Our target was cob(I)yrinic acid a,c-diamide adenosyltransferase from Eubacteriales, an enzyme of vitamin B12 metabolism. The site spanned a largely helical face and a neighbouring strand and loops, mixing hydrophobic patches with acidic side chains.

Here is the target sequence: MNETGLVQIYCGDGKGKTTAAIGAAVRAAGRGYRVLVARLLKTDDSGEVNGLVHIPGITVLPCDQNFGFSWNMTQSQRKAAALYYDHCLLTAWNMALGAGGEEPYDMLVLDEAIGACNLGFVDESGLIKALKEKPASLEVILTGRCPSEALQEQADYITEMVMRRHPYERGIGAREGIEY

And here is the starting antibody Fv: VH: QVQLVESGGGVVRPGRSLRLSCAASGFTFSSHNMNWVRQAPGKGLEWVAYISRVGQIIYYRDSVKGRFTISRDDSKNTLYLQMNSLRTEDTAVYYCARRGTVSDDEKYYIEGMDVWGLGTTVTVSS VL: DIVMTQSPLSLSVTPGEPASISCRSSQSLLHGLGSLYVDWYLQKPGHSPQLLIYLNEFRASGVPDRFSGSGSGTEYTLKISRVEAEDVGVYYCMQDTIFPYTFGQGTKLEIK

Predicted structure:
């Protein structure tokens, strides 16, 4: 039922990028839309994945292999990560378009796709071309800290999360169920 | 060691049902996407169905959609294919195949169907 | 559905000589995200298929280095640098990125 699908970016150094994208997914599913969520750059077990798989209308593509920190990777680990995330993105994209004669999705969330591009695990020029050629009815949400100018040019919404204050300055770390 | 064993094949008339099972051992079944692939007598390989780990993503080839149901029971390390409304063109050896995953040491990624069972034969004839 | 077309459908090769099998996809459905990934499988007479090559170019565990894969776009090739008697069987390419997954027709390799 989505007449015009747009491209949204949630970016910035502040908290809330993934949470905002998930909230949009839940809202769309609540209206009967079919939503596909792919999480790239899996770093930790997170609570939203466990919740999302139980929401009717939301499908989560399991892109959850942990390769550790990118600055510590060997070349073989970097190549494996790039192949893994590239294949995940291709799978997510083709599912969203209705591969195999299935009903296409109304919304595709590519969590941390921007980060994956910046780390060289996903070909950004390929992603930009896909966004330009997407079905008119498909809504696409990208998240990540530092989108390139070229990627930003593809977006209809760009929302930057700006950190104003953080409890880390007082020694309070990430808390299960709240930050992750 | 790593093993997939299919069962449940047989000879049936058109319109009847069969349920295939695939017992997995020697690896963490719940970590792998799984497939059924079939091969008609004297013919090539034909992909039939896919189920992701956790079971949320399922796909079928068009010719079996609506008649076949793939499922998995991770607590029993078993993959299933419920085949309803069987037709003569469904006659084949049916293989269970696991899809590879990232190695335990995270050094490389295997995407292909890296382990296959021996197959179970389904014959649909009048 | 993406059609995978193999050529040739049959090969007869003298031991020690090279062999080459090509596989062409009917189209790219990936609007700029890249080429299809292709696997190669060998089914020896009387056996289940076995994975030889995944992601176009990587050899599966235990596969000799005389097997190599390459390709991009719509054209993919399996090469065997020196065919041995154990290489007899039917070779299949498969795309496994876009549902439904599809195999080529198979290429039968025989020893002269």
């Amino acid at each position: 039922m989505n007449e015009t699908g747009l491209v949204q970016i949630y970016c910035g150094d502040g908290k809330g990028k993934t949470t905002a994208a998930i909230g949009a997914a839940v809202r769309a599913a609540g209206r009967g839309y079919r939503v596909l969520v792919a999480r790239l750059l899996k770093t930790d077990d997170s609570g939203e994945v466990n919740g999302l798989v139980h929401i009717p209308g939301i499908t989560v593509l399991p892109c959850d292999q942990n390769f550790g920190f990118s600055w510590n990777m060997t070349q073989s680990q970097r190549k494996a990560a790039a192949l893994y995330y590239d294949h995940c993105l291709l799978t997510a994209w083709n599912m969203a378009l209705g591969a195999g004669g299935e009903e296409p999705y109304d919304m595709l969330v590519l969590d941390e796709a921007i980060g994956a591009c910046n780390l060289g695990f996903v070909d950004e020029s390929g992603l930009i071309k896909a966004l330009k050629e997407k079905p008119a009815s498909l809504e696409v949400i990208l998240t990540g800290r530092c989108p390139s100018e070229a990627l930003q040019e593809q977006a209809d919404y760009i929302t930057e999360m700006v950190m104003r204050r953080h409890p880390y300055e007082r020694g309070i770390g990430a808390r299960e169920g709240i930050e992750y | 060691q790593v093993q997939l064993v299919e069962s449940g094949g047989g000879v049936v008339r058109p319109g009847r049902s069969l349920r295939l099972s695939c017992a997995a051992s020697g690896f963490t079944f719940s970590s792998h996407n799984m497939n059924w692939v079939r091969q008609a007598p004297g013919k090539g390989l034909e992909w039939v169905a896919y189920i992701s780990r956790v079971g949320q993503i399922i796909y079928y080839r068009d010719s079996v959609k609506g008649r076949f149901t793939i499922s998995r029971d991770d607590s029993k390390n078993t993959l299933y294919l419920q085949m309803n409304s069987l037709r003569t063109e469904d006659t084949a050896v049916y293989y269970c195949a696991r899809r590879g995953t990232v190695s335990d040491d995270e050094k490389y990624y295997i995407e292909g169907m890296d382990v296959w069972g021996l197959g179970t034969t389904v014959t649909v004839s009048s | 559905d993406i059609v995978m077309t193999q050529s040739p459908l049959s090969l007869s090769v003298t031991p020690g000589e090279p062999a080459s099998i090509s596989c062409r996809s009917s189209q790219s459905l990936l609007h700029g995200l890249g080429s299809l990934y292709v696997d190669w499988y060998l089914q020896k007479p009387g056996h289940s298929p076995q994975l030889l090559i995944y992601l176009n170019e990587f050899r599966a565990s235990g596969v000799p280095d005389r097997f190599s894969g390459s390709g991009s776009g719509t054209e993919y090739t399996l090469k065997i640098s020196r065919v041995e008697a154990e290489d007899v069987g039917v070779y299949y390419c498969m795309q496994d990125t876009i549902f439904p997954y599809t195999f080529g027709q198979g290429t039968k390799l025989e020893i002269k």

Every structure came from a model, and every effect on binding was predicted rather than measured. I'll number each chain sequentially and mark antibody residues VH or VL; unmarked residues are the target's.

The first mutant changed VL T to W at position 97 and VL F to S at position 99. The predicted effect on binding was strongly detrimental compared with the start. The threonine had rested against H87 and L90, while the phenylalanine had made a backbone hydrogen bond with G100. The mutant could not be placed reliably, so crowding by tryptophan was only a guess.

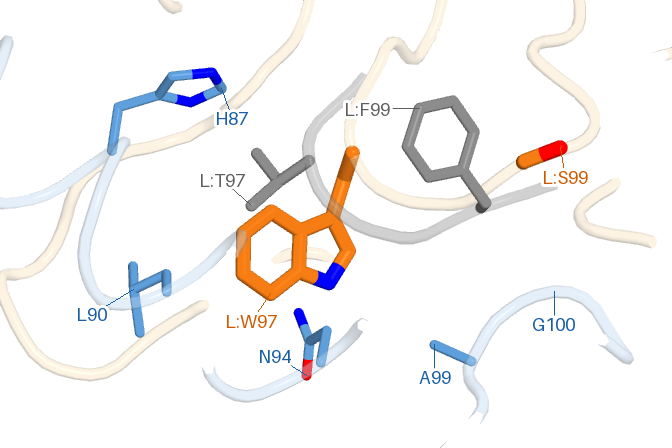
VL T to W at position 97 and F to S at 99, near H87, L90, N94 and G100, with old side chains gray, new ones orange and target residues blue. In every panel, a dashed line is a polar contact in that particular model; a bond that most other predictions lack is treated as absent in the text.

Next came VH K to D at position 107 with VL F to L at position 58. Predicted affinity fell far below the start's. The lysine had only grazed Q77, and the phenylalanine had lain against K79 and L83. Without a trustworthy complex, I couldn't separate the charge reversal from the lost ring.

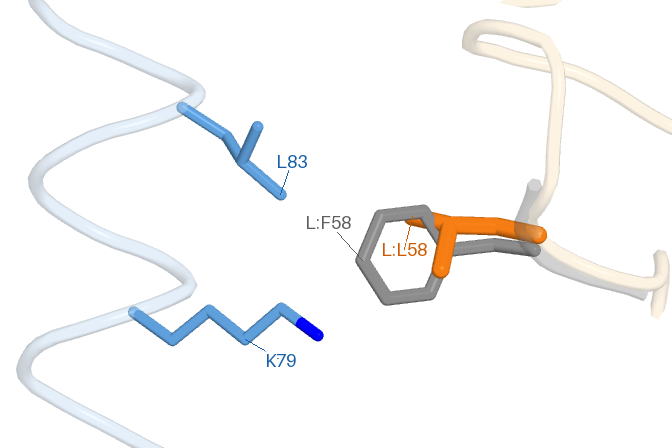
VL F to L at position 58, beside K79 and L83.

Then we had VH Y to Q at position 109 and VL S to M at position 35. I'd call that a heavy loser for predicted binding, again against the start. The tyrosine had met Y84, and the serine had brushed L90. Losing an aromatic contact or overfilling a small space could have hurt, but no dependable structure emerged.

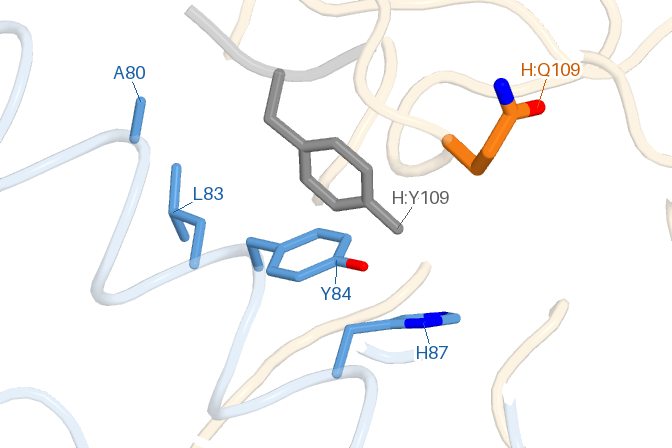
VH Y to Q at position 109, overlaid on the earlier design's pose, with A80, L83, Y84 and H87.

Another mutant combined VH V to Y at position 54 with VL I to V at position 98. It was likely, by the predictions, highly beneficial for binding, and became the best design so far. In CDR-H2, the valine had made no lasting contact. Tyrosine reached a hydrophobic patch of V49, V53, V60 and P62, and hydrogen-bonded to D44, suiting both its ring and its hydroxyl. VL V98 only skimmed N94 and A99. I suspected the tyrosine mattered more, but neither change was tested alone, and both were carried forward.

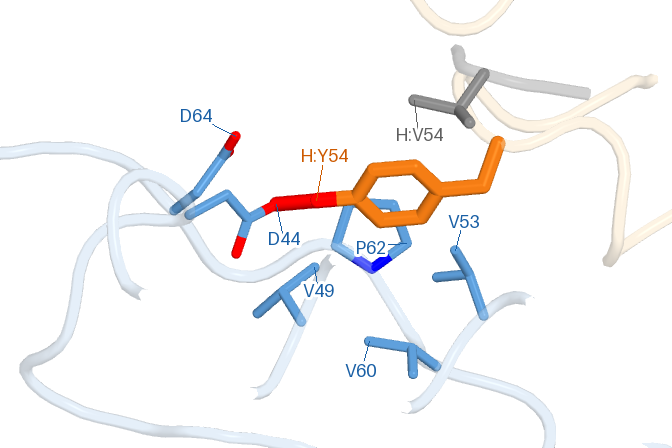
VH V to Y at position 54, among D44, V49, V53, V60, P62 and D64.

On that background came VL D to N at position 96 and VL P to Y at position 100. The prediction for binding: essentially no effect. Asparagine kept the backbone hydrogen bond to H87 but lost the side-chain one. Tyrosine leaned more fully on G100 than proline had, while VL F99 lost its bond there. Gains and losses may have cancelled, and neither change stayed.

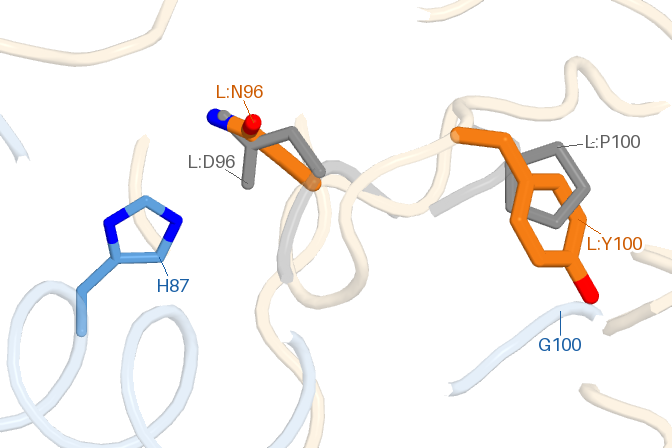
VL D to N at position 96 and P to Y at 100, with H87 and G100.

The next mutant changed VH Y to L at position 59 and VL G to R at position 32. Its computed effect on binding was severely detrimental. Arginine formed a salt bridge with E133 and reached K129 and A130, where glycine had hardly engaged. But leucine kept only E102 from the tyrosine's contacts, losing M95 and G100. The missing ring may have been costly, or CDR-L1 may have needed glycine's flexibility.

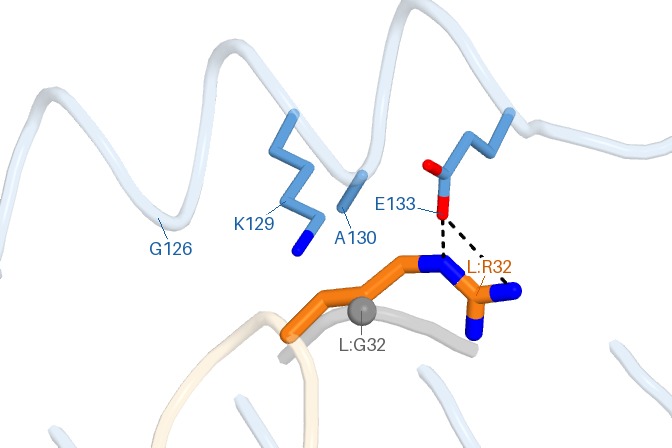
VL G to R at position 32, near G126, K129, A130 and E133.

VH Y to F at position 59 then came with VH V to E at position 102. I'd call this pair neutral for predicted binding, and it wasn't kept. Phenylalanine preserved the contacts with M95, G100 and E102, suggesting the hydroxyl was dispensable. Glutamate gave up the valine's packing and backbone hydrogen bond with Q65, apparently at little cost.

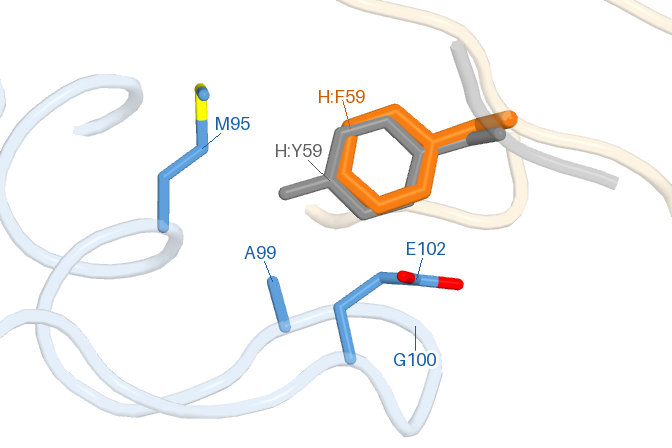
VH Y to F at position 59, beside M95, A99, G100 and E102.

VH V to H at position 102, with VL F to T at position 99, was expected to be very detrimental to binding relative to the best design so far. Histidine retained the backbone bond to Q65 but not the packing. Threonine lost the backbone bond to G100, and several VL contacts with L83, H87 and L90 disappeared. Perhaps the phenylalanine had helped seat the light chain.

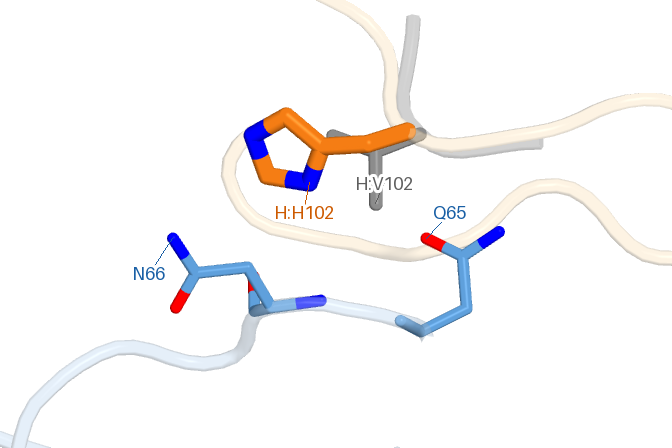
VH V to H at position 102, with Q65 and N66.

Next were VH Q to Y at position 56 and VL L to R at position 30. The modelled verdict on binding: strongly unfavorable. Glutamine had hydrogen-bonded to the backbones of V53, I58 and V60, and leucine had touched N94. Tyrosine probably couldn't reproduce that amide's network, though the mutant's placement was too uncertain to check.

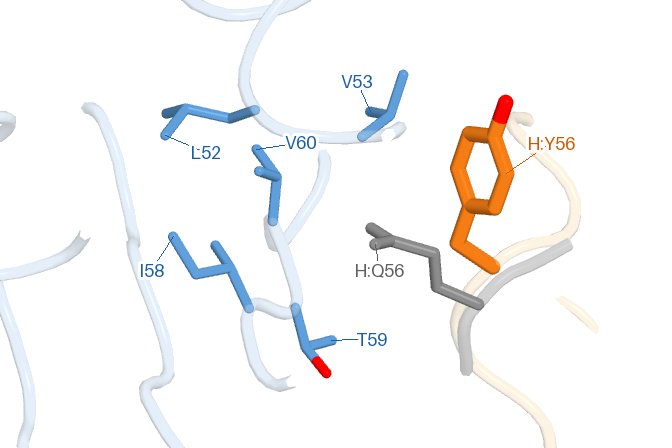
VH Q to Y at position 56, near V53, I58, T59 and V60.

Then VH Y to H at position 59 was paired with VL V back to I at position 98. The predicted effect on binding was detrimental. Isoleucine made firmer contact with N94, but histidine, like leucine earlier, lost M95 and G100, and VL F99 lost its backbone bond. That pointed to a preference for a six-membered aromatic ring at VH 59.

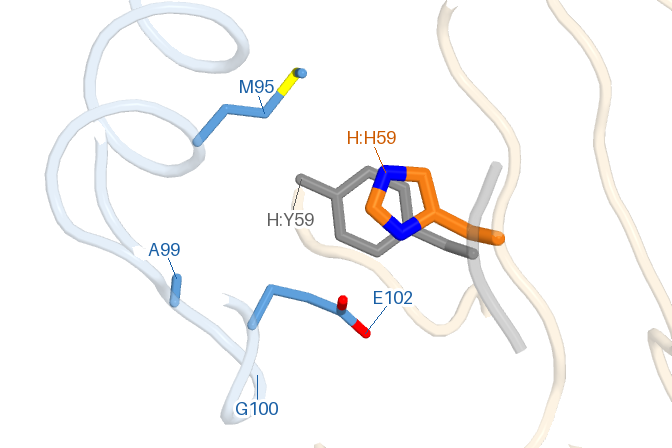
VH Y to H at position 59, beside M95, A99, G100 and E102.

Another mutant carried VH T to R at position 101 and VL F to L at position 58. Predicted affinity improved over the best design so far, and both changes were kept. Threonine had merely grazed Q65; arginine lay against it and formed a salt bridge with D64, bringing positive charge from CDR-H3 to an acidic loop. Leucine retained A80 and L83 while letting go of K79. The salt bridge was a plausible but unisolated explanation. Since this leucine had also appeared in the second mutant, that setback may have reflected its partner change or its background.

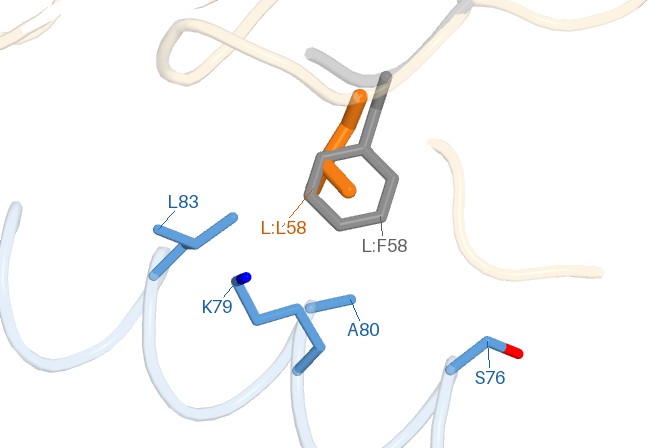
VL F to L at position 58, among S76, K79, A80 and L83.

From there came VH I to N at position 110 and VL L to W at position 33. I'd call them neutral for computed binding, and neither was retained. Asparagine lost a faint contact with Q65. Tryptophan kept leucine's neighbours, L90, W93, G126 and A130, and added L89 and L127. That hydrophobic patch seemed to accept extra bulk without rewarding it.

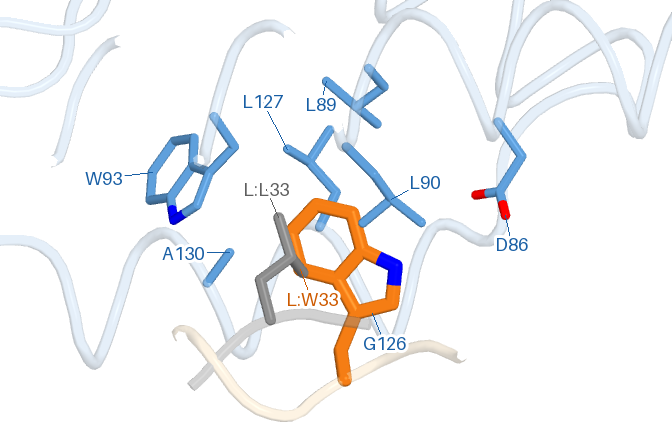
VL L to W at position 33, with L89, L90, W93, G126, L127 and A130.

VH R to I at position 99, with VH E to Y at position 111, was expected to be neutral for binding, and was set aside. Isoleucine dropped arginine's marginal contact with H87, while tyrosine kept glutamate's contact with Y84 and reached H87 itself. Removing both charges together appeared tolerable.

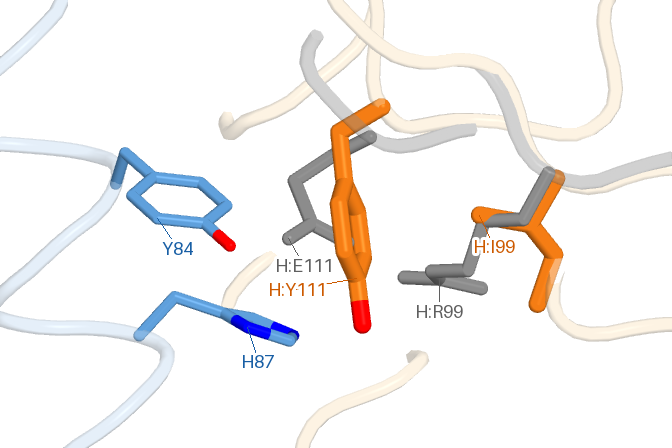
VH E to Y at position 111 and R to I at 99, near Y84 and H87.

Then came VH R to L at position 101 and VL L to Y at position 58. The binding prediction: very unfavorable. Leucine still touched Q65 but couldn't form the salt bridge with D64. Tyrosine traded A80 for K79, and other VL contacts along that helix shifted. This fitted a role for the arginine's charge, although the bulkier ring could also have hurt.

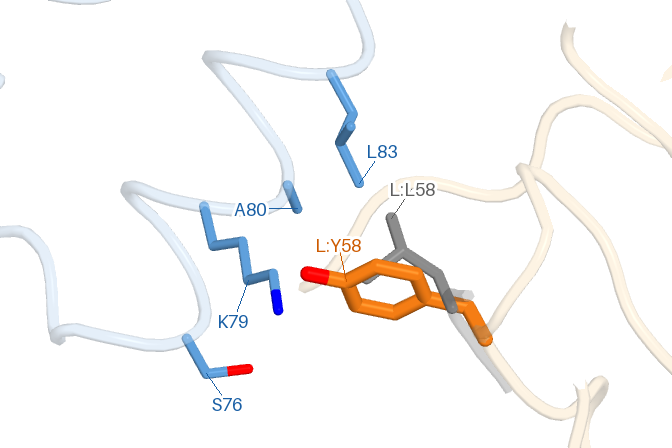
VL L to Y at position 58, among S76, K79, A80 and L83.

The best design overall therefore carried VH Y54, VH R101, VL L58 and VL V98, and was predicted to bind far better than the start.

Here is its sequence: VH: QVQLVESGGGVVRPGRSLRLSCAASGFTFSSHNMNWVRQAPGKGLEWVAYISRYGQIIYYRDSVKGRFTISRDDSKNTLYLQMNSLRTEDTAVYYCARRGRVSDDEKYYIEGMDVWGLGTTVTVSS VL: DIVMTQSPLSLSVTPGEPASISCRSSQSLLHGLGSLYVDWYLQKPGHSPQLLIYLNELRASGVPDRFSGSGSGTEYTLKISRVEAEDVGVYYCMQDTVFPYTFGQGTKLEIK

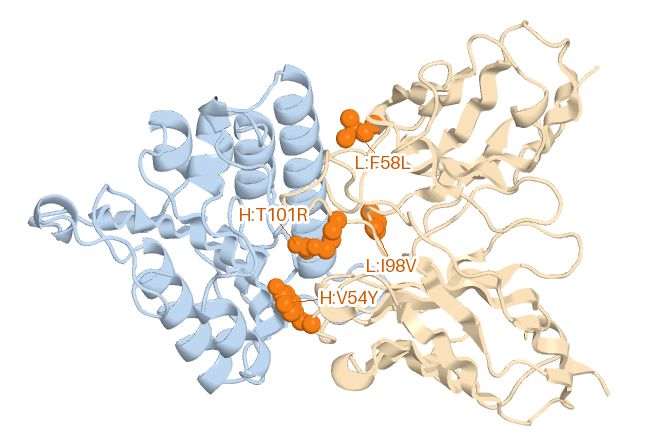
The whole final complex, with the target pale blue, the antibody pale orange and side chains differing from the start as orange spheres.

So what did this target want? Remembering that changes always came in pairs, the predictions favored tyrosine at VH 54 against the patch around V53 and V60, glutamine at VH 56 for the exposed backbone, and tyrosine or phenylalanine at VH 59 beside M95. They favored positive charge near D64, supplied by VH R101 alongside the unvaried VH R53. On the helical face, they favored leucine at VL 58 and phenylalanine at VL 99, and accepted leucine or tryptophan at VL 33. They argued against leucine or histidine at VH 59, small polar residues at VL 99 and losing the charge at VH 101, and gave no reason to add bulk merely for extra contacts.